Target, a cupin domain-containing protein from Brucella: MTDMELQIGGVIEAPGFRGTVLGCLEAGAVVIEAEINGEIEAHVSHNTEVAVLLSGCMRVVMQGEERLFRVGEFVIIPKGVEHAVVAEIPSRLLLIGAMD

Starting antibody Fv, each chain numbered sequentially: VH: DVQLQESGPSLVKPSQTLSLTCSVTGDTIRYLSWSWIRKFPGNRLEYMGYVRKRRPNVYNPSLKSRISITRDTSKNQYYLDLNSVTTEDTATYYCANLALDYWGQGTLVTVSA VL: DIVLTQSPATLSVTPGNSVSLSCRASQSIKDELHWYQQKSHESPRLLIKYASTRMSGIPSRFRGRGRGTRFRLSINSVETEDFGMYFCQQSDDYPLTFGGGTKLEIK

Predicted complex (target, then binder):
Amino acid sequence: MTDMELQIGGVIEAPGFRGTVLGCLEAGAVVIEAEINGEIEAHVSHNTEVAVLLSGCMRVVMQGEERLFRVGEFVIIPKGVEHAVVAEIPSRLLLIGAMD
Amino acid sequence: DVQLQESGPSLVKPSQTLSLTCSVTGDTIRYLSWSWIRKFPGNRLEYMGYVRKRRPNVYNPSLKSRISITRDTSKNQYYLDLNSVTTEDTATYYCANLALDYWGQGTLVTVSA
Amino acid sequence: DIVLTQSPATLSVTPGNSVSLSCRASQSIKDELHWYQQKSHESPRLLIKYASTRMSGIPSRFRGRGRGTRFRLSINSVETEDFGMYFCQQSDDYPLTFGGGTKLEIK
């Protein structure tokens, strides 16, 4: 995911991902509602992120771990950890973390 | 958890190709990026490059076109090929993940006539 | 390439005393500096990532600090298992590069 500074209502797009900034928190953290579909290519988070699954299903691949997440479950992706996400069906999630 | 193990010849003649295998267990190599690093006599570490799923590999410019890193997801292995070796390629070779927090044990490769 | 200069090259210390190792980058690398320990006949072990974040299982006597071009690794009350080589490594730009190392040895 590319680091960006965004304002409420701003849109972030990447292959398999479309997110809308819903709010801003202290220290540059933002809350994003995102739609994902298919594979989001492996990348490294430059800040710790939390992803909460709102609908659909997603599989998250991190070093040594591959987990399927159901609605209401969440994952913490620590800073510096390479991860990929696979959504076999269109899925929605809430992302919380600093974007730089 | 994740374990990486290098394998290959310990002796290679000058001008030949050095070929190593990294076997990964406890994780699939299918989605993530995987690196090779080497340590020369005298404790100098050199990052060689990594292989990734969809984009071109990233290689250290110092190795120019001599290096190739490939993978075989069905075997859960990835490979190093270093062409036209000289005695200056004598080093301990390590496989590792992209973040360099999981390392193999390393394998010493000596380039000698 | 980003050059990392470690000093001193060798640091002799009596167990129980504290030490500080230095790593200087040839340009700003923000917080993209990581510290490794390597003992004889072992692979490198990541101690600290992103200048100050200690990896799981690393004793609290290891502390990293710094940002920009100047970074330090402190080891409070050195224990006998701490002797060996220490390397810094940057991830701000490719190729990734390592410092030349500091040898921590018993005095």
């Amino acid at each position: 995911m590319t680091d960006m500074e965004l304002q409420i209502g701003g849109v972030i797009e990447a292959p398999g991902f479309r997110g809308t900034v819903l709010g801003c928190l202290e220290a540059g953290a933002v809350v994003i509602e995102a739609e994902i579909n298919g594979e989001i290519e492996a990348h490294v988070s430059h800040n710790t992120e939390v992803a909460v699954l709102l609908s659909g299903c997603m599989r998250v691949v991190m070093q040594g771990e591959e987990r399927l997440f159901r609605v209401g479950e969440f994952v913490i992706i620590p800073k510096g950890v390479e991860h990929a996400v696979v959504a076999e069906i269109p899925s929605r999630l809430l992302l919380i973390g600093a974007m730089d | 958890d994740v374990q990486l193990q290098e394998s290959g010849p310990s002796l290679v003649k000058p001008s030949q190709t050095l070929s190593l295998t990294c076997s990964v267990t406890g994780d699939t190599i299918r989605y993530l990026s995987w690196s090779w690093i080497r340590k020369f006599p005298g404790n100098r570490l050199e990052y060689m490059g990594y292989v990734r799923k969809r984009r071109p590999n990233v290689y250290n410019p110092s190795l120019k076109s001599r290096i190739s890193i490939t993978r075989d997801t069905s075997k859960n292995q990835y490979y190093l090929d270093l062409n036209s070796v000289t005695t200056e390629d004598t080093a301990t070779y390590y496989c590792a993940n992209l973040a360099l927090d999981y390392w193999g044990q390393g394998t010493l490769v000596t380039v000698s006539a | 390439d980003i050059v990392l200069t470690q000093s001193p090259a060798t640091l002799s210390v009596t167990p129980g005393n504290s030490v500080s190792l230095s790593c200087r980058a040839s340009q700003s690398i923000k917080d993209e500096l990581h510290w490794y320990q390597q003992k004889s006949h072992e692979s490198p072990r990541l101690l600290i990532k992103y200048a100050s974040t200690r990896m799981s299982g690393i004793p609290s006597r290891f502390r990293g600090r710094g940002r920009g071009t100047r970074f330090r690794l402190s080891i409070n009350s050195v224990e006998t298992e701490d002797f060996g080589m220490y390397f810094c490594q940057q991830s701000d730009d490719y190729p990734l590069t390592f410092g030349g190392g500091t040898k921590l040895e018993i005095k």

All structures and substitution effects here are inferred from computational predictions, not measured.

## Step 1: Heavy 27, 32 and 55

Problem: What do heavy D27Y and L32Y in CDR-H1 do alongside heavy R55N in CDR-H2?

Solution: The calculation disfavors them. In the starting design, heavy D27 hydrogen-bonds to target Q63 and the G64 backbone, heavy L32 rests against target M62, E82 and H83, and heavy R55 lies against target E41. The variant cannot be placed reliably, so crowding by the tyrosines is only a possibility.

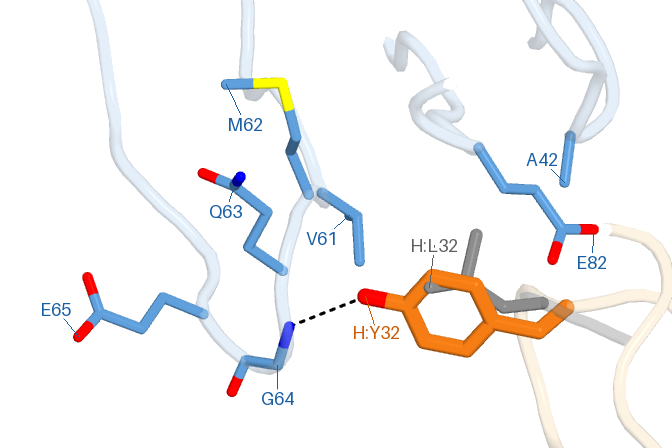
Heavy L32Y near target M62, Q63 and E82, with the old side chain gray, the new one orange and target residues blue. Each close-up shows one of several predicted models, with close polar atoms joined by dashes; the text goes by what most predictions agree on, which may be fewer bonds.

## Step 2: Heavy 28 and 97

Problem: How do heavy T28N in CDR-H1 and N97L in CDR-H3 fare?

Solution: The modelled interface deteriorates sharply, leaving no dependable pose. Heavy T28 only grazes target E66, whereas heavy N97 hydrogen-bonds to target Q63. Leucine's side chain cannot make that bond, so it is the likelier cause.

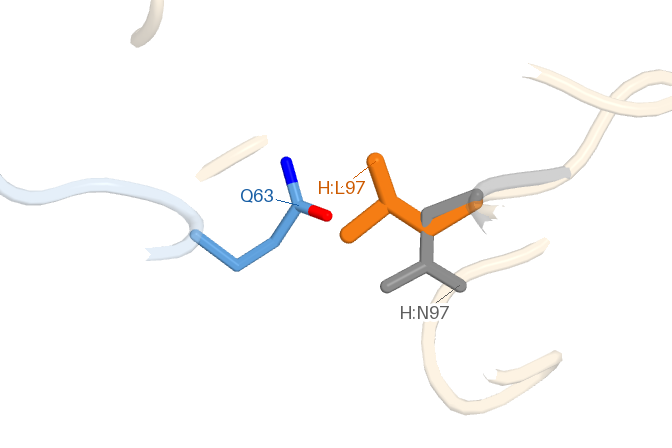
Heavy N97L overlaid on the earlier pose, beside target Q63.

## Step 3: Heavy 34

Problem: What follows from heavy W34L in CDR-H1?

Solution: The variant is predicted to bind more weakly, and its placement is uncertain. Heavy W34 only brushes target Q63, which explains little; its large ring may instead support the loop.

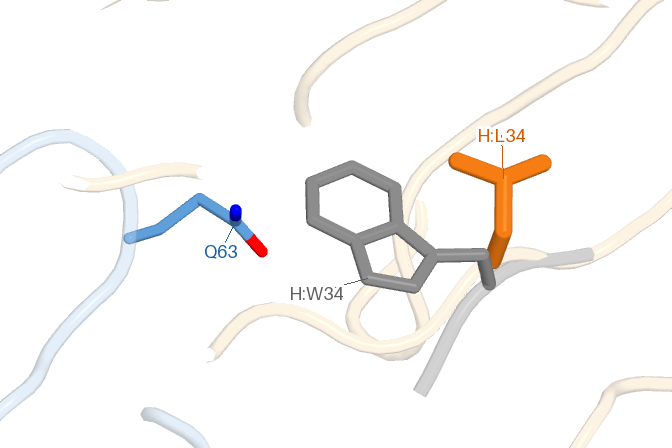
Heavy W34L overlaid on the earlier pose, near target Q63.

## Step 4: Heavy 32 and 97, light 50

Problem: What if heavy L32F and N97L join light Y50Q in CDR-L2?

Solution: The calculation strongly disfavors the set and finds no reliable pose. The substitutions enlarge a packed leucine, remove an amide bonded to target Q63 and take away the ring lying against target K79 and G80. Any could contribute.

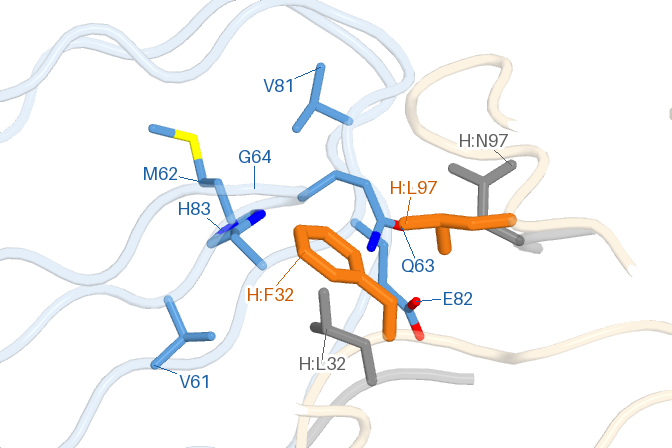
Heavy L32F and N97L on the earlier pose, near target M62, Q63, E82 and H83.

## Step 5: Heavy 31, light 31

Problem: What comes of heavy Y31F in CDR-H1 with light D31E in CDR-L1?

Solution: Predicted binding is much weaker, with no settled placement. Heavy Y31 sits against target E39, V61 and V86, while light D31 forms a salt bridge with target K79. Both substitutions are conservative, and the effects of the lost hydroxyl and the longer acid cannot be separated.

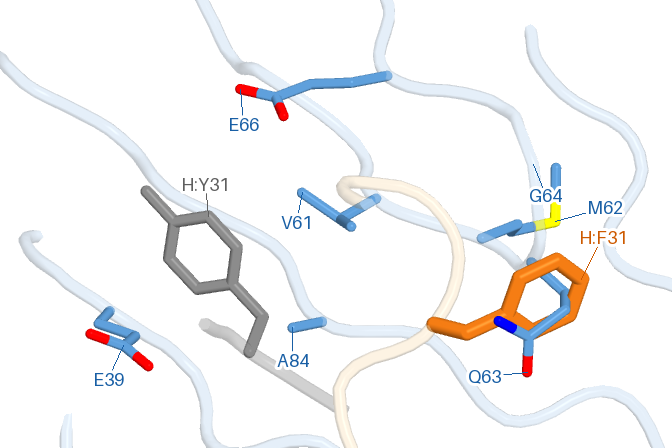
Heavy Y31F on the earlier pose, near target E39 and V61.

## Step 6: Heavy 31 and 53

Problem: How does heavy Y31W fare with heavy K53N in CDR-H2?

Solution: The modelled interface improves, and this becomes the current lead. Heavy W31 keeps the contacts with target E39, V61 and V86, perhaps covering the valines better with its broader ring. Heavy N53 replaces lysine's salt bridge to target E39 with a hydrogen bond. Either substitution could supply the gain.

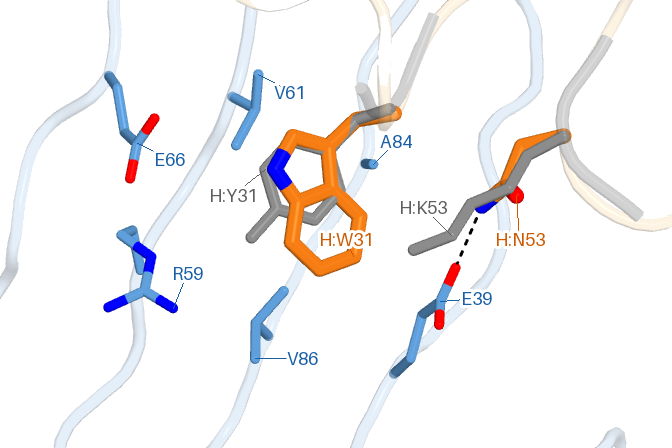
Heavy Y31W and K53N near target E39, V61 and V86.

## Step 7: Heavy 27

Problem: What does heavy D27W do?

Solution: It is disfavored by the calculation. Tryptophan lies against target Q63 and G64 and bonds to the Q63 backbone, replacing aspartate's hydrogen bonds. However, heavy L32 loses its packing with target M62 and Q63, as does heavy W34 with target Q63, suggesting that the bulk displaces its neighbors.

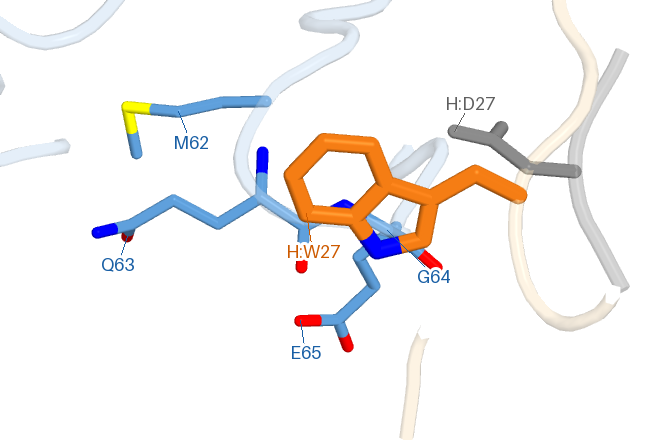
Heavy D27W beside target M62, Q63 and G64.

## Step 8: Heavy 98 and 102

Problem: What happens with heavy L98W and Y102I in CDR-H3?

Solution: The design is predicted to bind far more weakly. In the current lead, heavy L98 meets target E82 and heavy Y102 meets target Q63. Reshaping both may spoil the fit, but no trustworthy pose shows how.

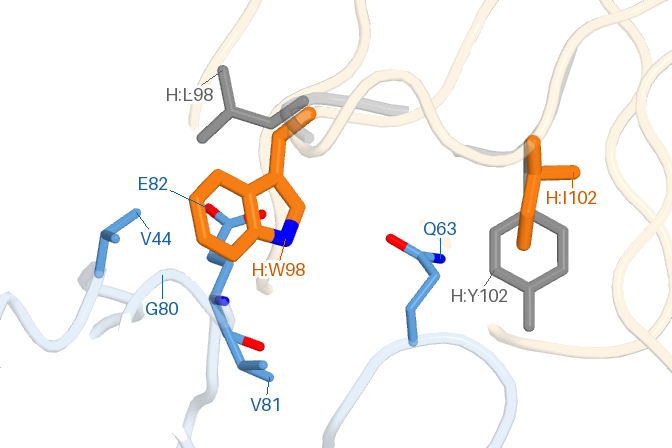
Heavy L98W and Y102I on the earlier pose, near target Q63 and E82.

## Step 9: Heavy 102

Problem: How does heavy Y102I fare alone?

Solution: The modelled interface deteriorates severely and its geometry becomes uncertain, even with heavy L98 intact. Branched isoleucine probably cannot replace the flat ring against target Q63.

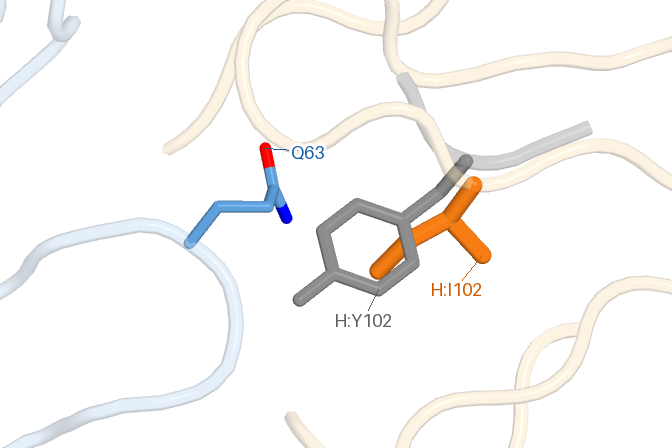
Heavy Y102I overlaid on the earlier pose, beside target Q63.

## Step 10: Aspartate at heavy 97

Problem: What is the effect of heavy N97D?

Solution: It is heavily disfavored by the calculation, with no reliable placement. Aspartate resembles asparagine in shape but adds charge and lacks a side-chain hydrogen-bond donor, which may make it a poor partner for target Q63.

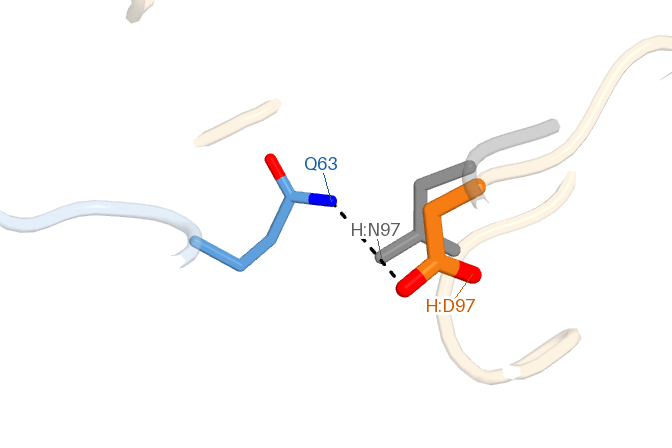
Heavy N97D beside target Q63.

## Step 11: Glycine at heavy 97

Problem: What is the effect of heavy N97G?

Solution: Predicted binding weakens greatly, and the pose is unresolved. Glycine removes the side chain that touches and bonds to target Q63, and may loosen the loop. Together, the variants here suggest that the amide matters.

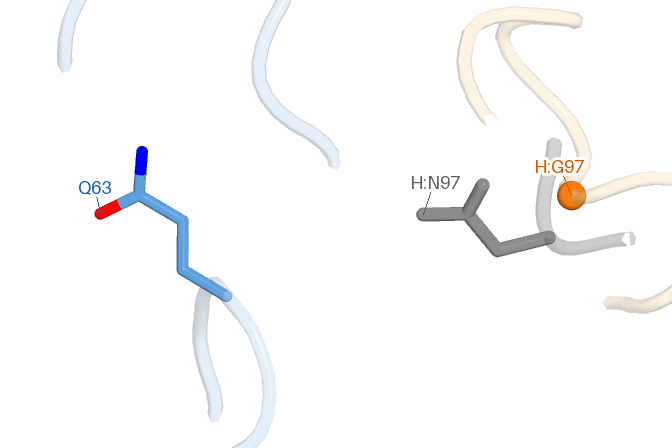
Heavy N97G beside target Q63.

## Step 12: Heavy 99

Problem: What does heavy A99V in CDR-H3 do?

Solution: The calculation favors it, and it joins the current lead. Alanine has no consistent target contact, whereas valine just reaches target V44 and G80. The extra nonpolar bulk plausibly starts to fill a gap.

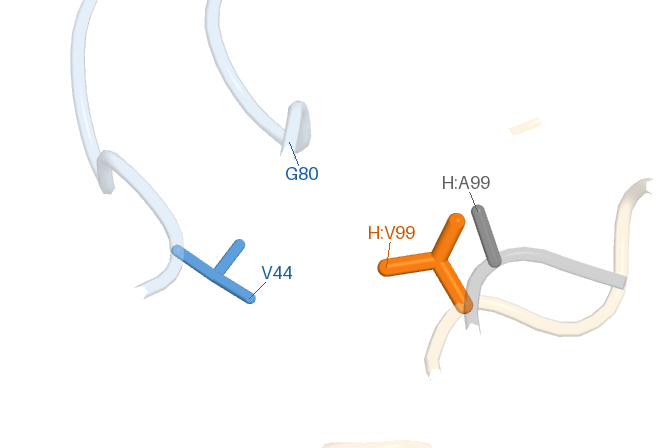
Heavy A99V near target V44 and G80.

## Step 13: Heavy 27 and 33, light 50

Problem: What if heavy D27T and S33N in CDR-H1 accompany light Y50S?

Solution: The modelled interface deteriorates sharply. Heavy N33 keeps serine's hydrogen bonds to target E82, but heavy T27 only skims target Q63 and G64, and light S50 scarcely reaches target K79. The lost bonds and ring packing may outweigh gains between heavy V99 and target V44, and between light E32 and target H46.

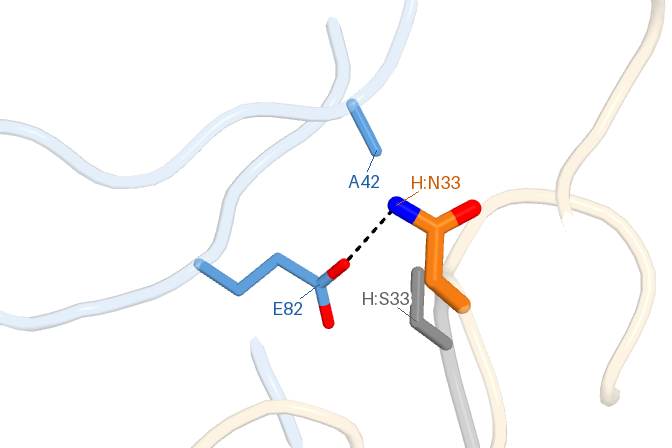
Heavy S33N near target A42 and E82.

## Step 14: Heavy 26, 27 and 53

Problem: How do heavy G26A and D27L in CDR-H1 fare with heavy N53Q?

Solution: Predicted binding is about unchanged, so the current lead stays. Heavy A26, like glycine, grazes target G64. Heavy L27 trades hydrogen bonds for packing against target V61, G64 and E65, while heavy Q53 bonds to target E39, which asparagine only brushes in the current lead. Heavy V2 and Y102 also gain contacts around target G64, so gains may balance losses.

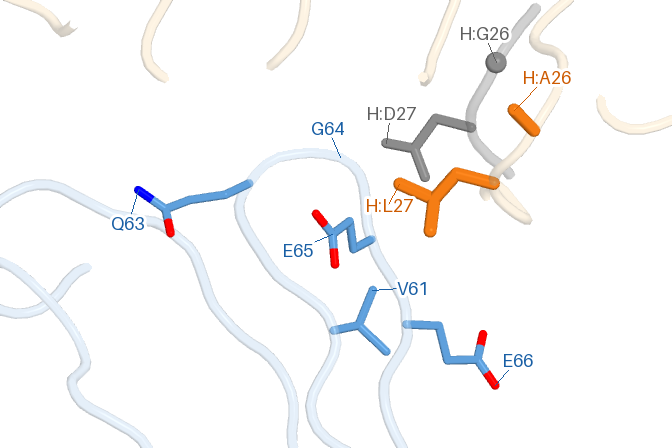
Heavy D27L and G26A near target V61, G64 and E65.

## Step 15: Heavy 27 and 53, light 50

Problem: What follows from heavy D27A and N53I with light Y50W?

Solution: The variant is predicted to bind more weakly. Light W50 preserves ring packing against target K79 and G80, but heavy A27 loses steady contact and heavy I53 only grazes target E39 and E41. The gains at target V44 and H46 recur, apparently without offsetting the lost polar groups.

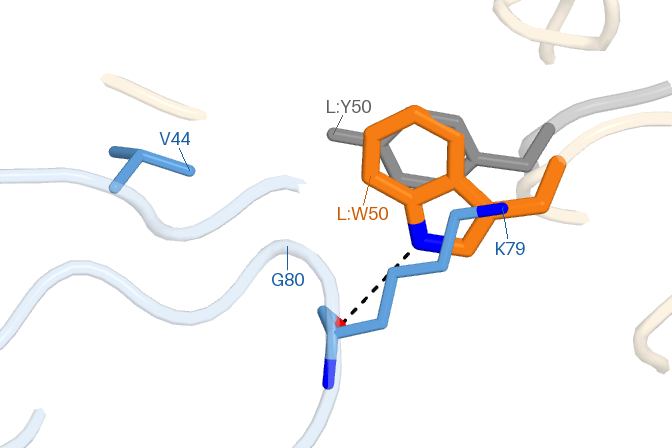
Light Y50W near target V44, K79 and G80.

## Step 16: Heavy 55 and 57, light 52

Problem: What comes of heavy R55Y and N57P in CDR-H2 with light S52D in CDR-L2?

Solution: The modelled interface improves, and all three enter the current lead. Heavy Y55 still lies against target E41, while heavy R52 takes over the salt bridge. Heavy V99 settles against target V44, and light E32 bonds to target H46. Heavy 57 and light 52 lack steady target contacts before and after, so any contribution is probably indirect. No single substitution can be credited.

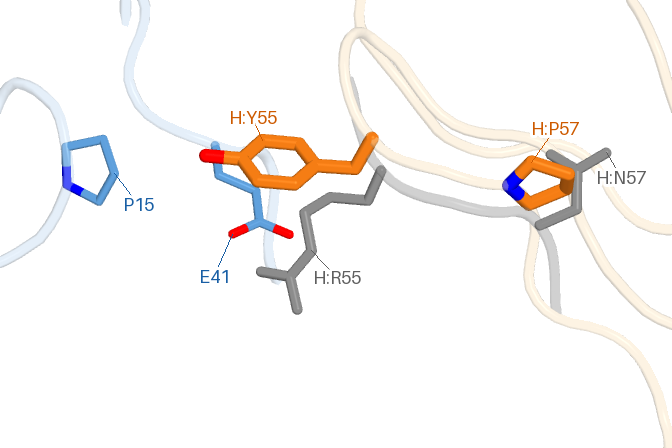
Heavy R55Y and N57P near target P15 and E41.

## Step 17: Heavy 33

Problem: What does heavy S33Q do?

Solution: The calculation strongly disfavors it. Glutamine keeps the backbone bond to target E82, but its side chain bonds instead to target E41 and the A42 backbone. Heavy D27 loses its hydrogen bonds and heavy L32 its packing with target M62, suggesting that the longer side chain shifts CDR-H1.

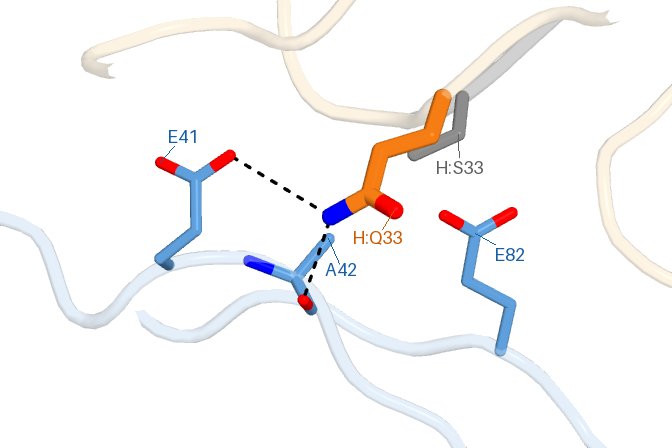
Heavy S33Q near target E41, A42 and E82.

## What this target wants

The best design carries heavy Y31W, K53N, R55Y, N57P and A99V with light S52D. Its interface is confidently modelled, and it is predicted to bind far more tightly than the start.

Its sequence: VH: DVQLQESGPSLVKPSQTLSLTCSVTGDTIRWLSWSWIRKFPGNRLEYMGYVRNRYPPVYNPSLKSRISITRDTSKNQYYLDLNSVTTEDTATYYCANLVLDYWGQGTLVTVSA VL: DIVLTQSPATLSVTPGNSVSLSCRASQSIKDELHWYQQKSHESPRLLIKYADTRMSGIPSRFRGRGRGTRFRLSINSVETEDFGMYFCQQSDDYPLTFGGGTKLEIK

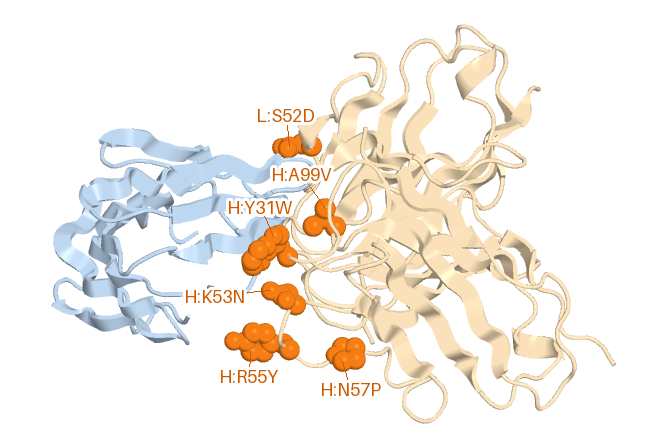
The final complex, with the target pale blue, the binder pale orange and substituted side chains as orange spheres.

The predictions favor surrounding target Q63 with an amide at heavy 97 and aromatic rings at heavy 34 and 102. Around target E82, they retain a small hydrogen-bonding serine at heavy 33 and leucines at heavy 32 and 98. Valine at heavy 99 suits target V44.

With less direct evidence, they favor tryptophan at heavy 31 over target V61 and V86, tyrosine at heavy 55 against target E41, and a ring at light 50 against target K79 and G80. Charges are complementary: heavy R30, R52 and R54 meet the acidic target E39 and E41, while light D31 pairs with target K79.

The predictions argue against replacing heavy N97, exchanging the heavy 34 or 102 rings for branched aliphatic side chains, or lengthening heavy S33. At heavy 27 they favor aspartate over bulky tryptophan, although leucine is tolerated in one combination.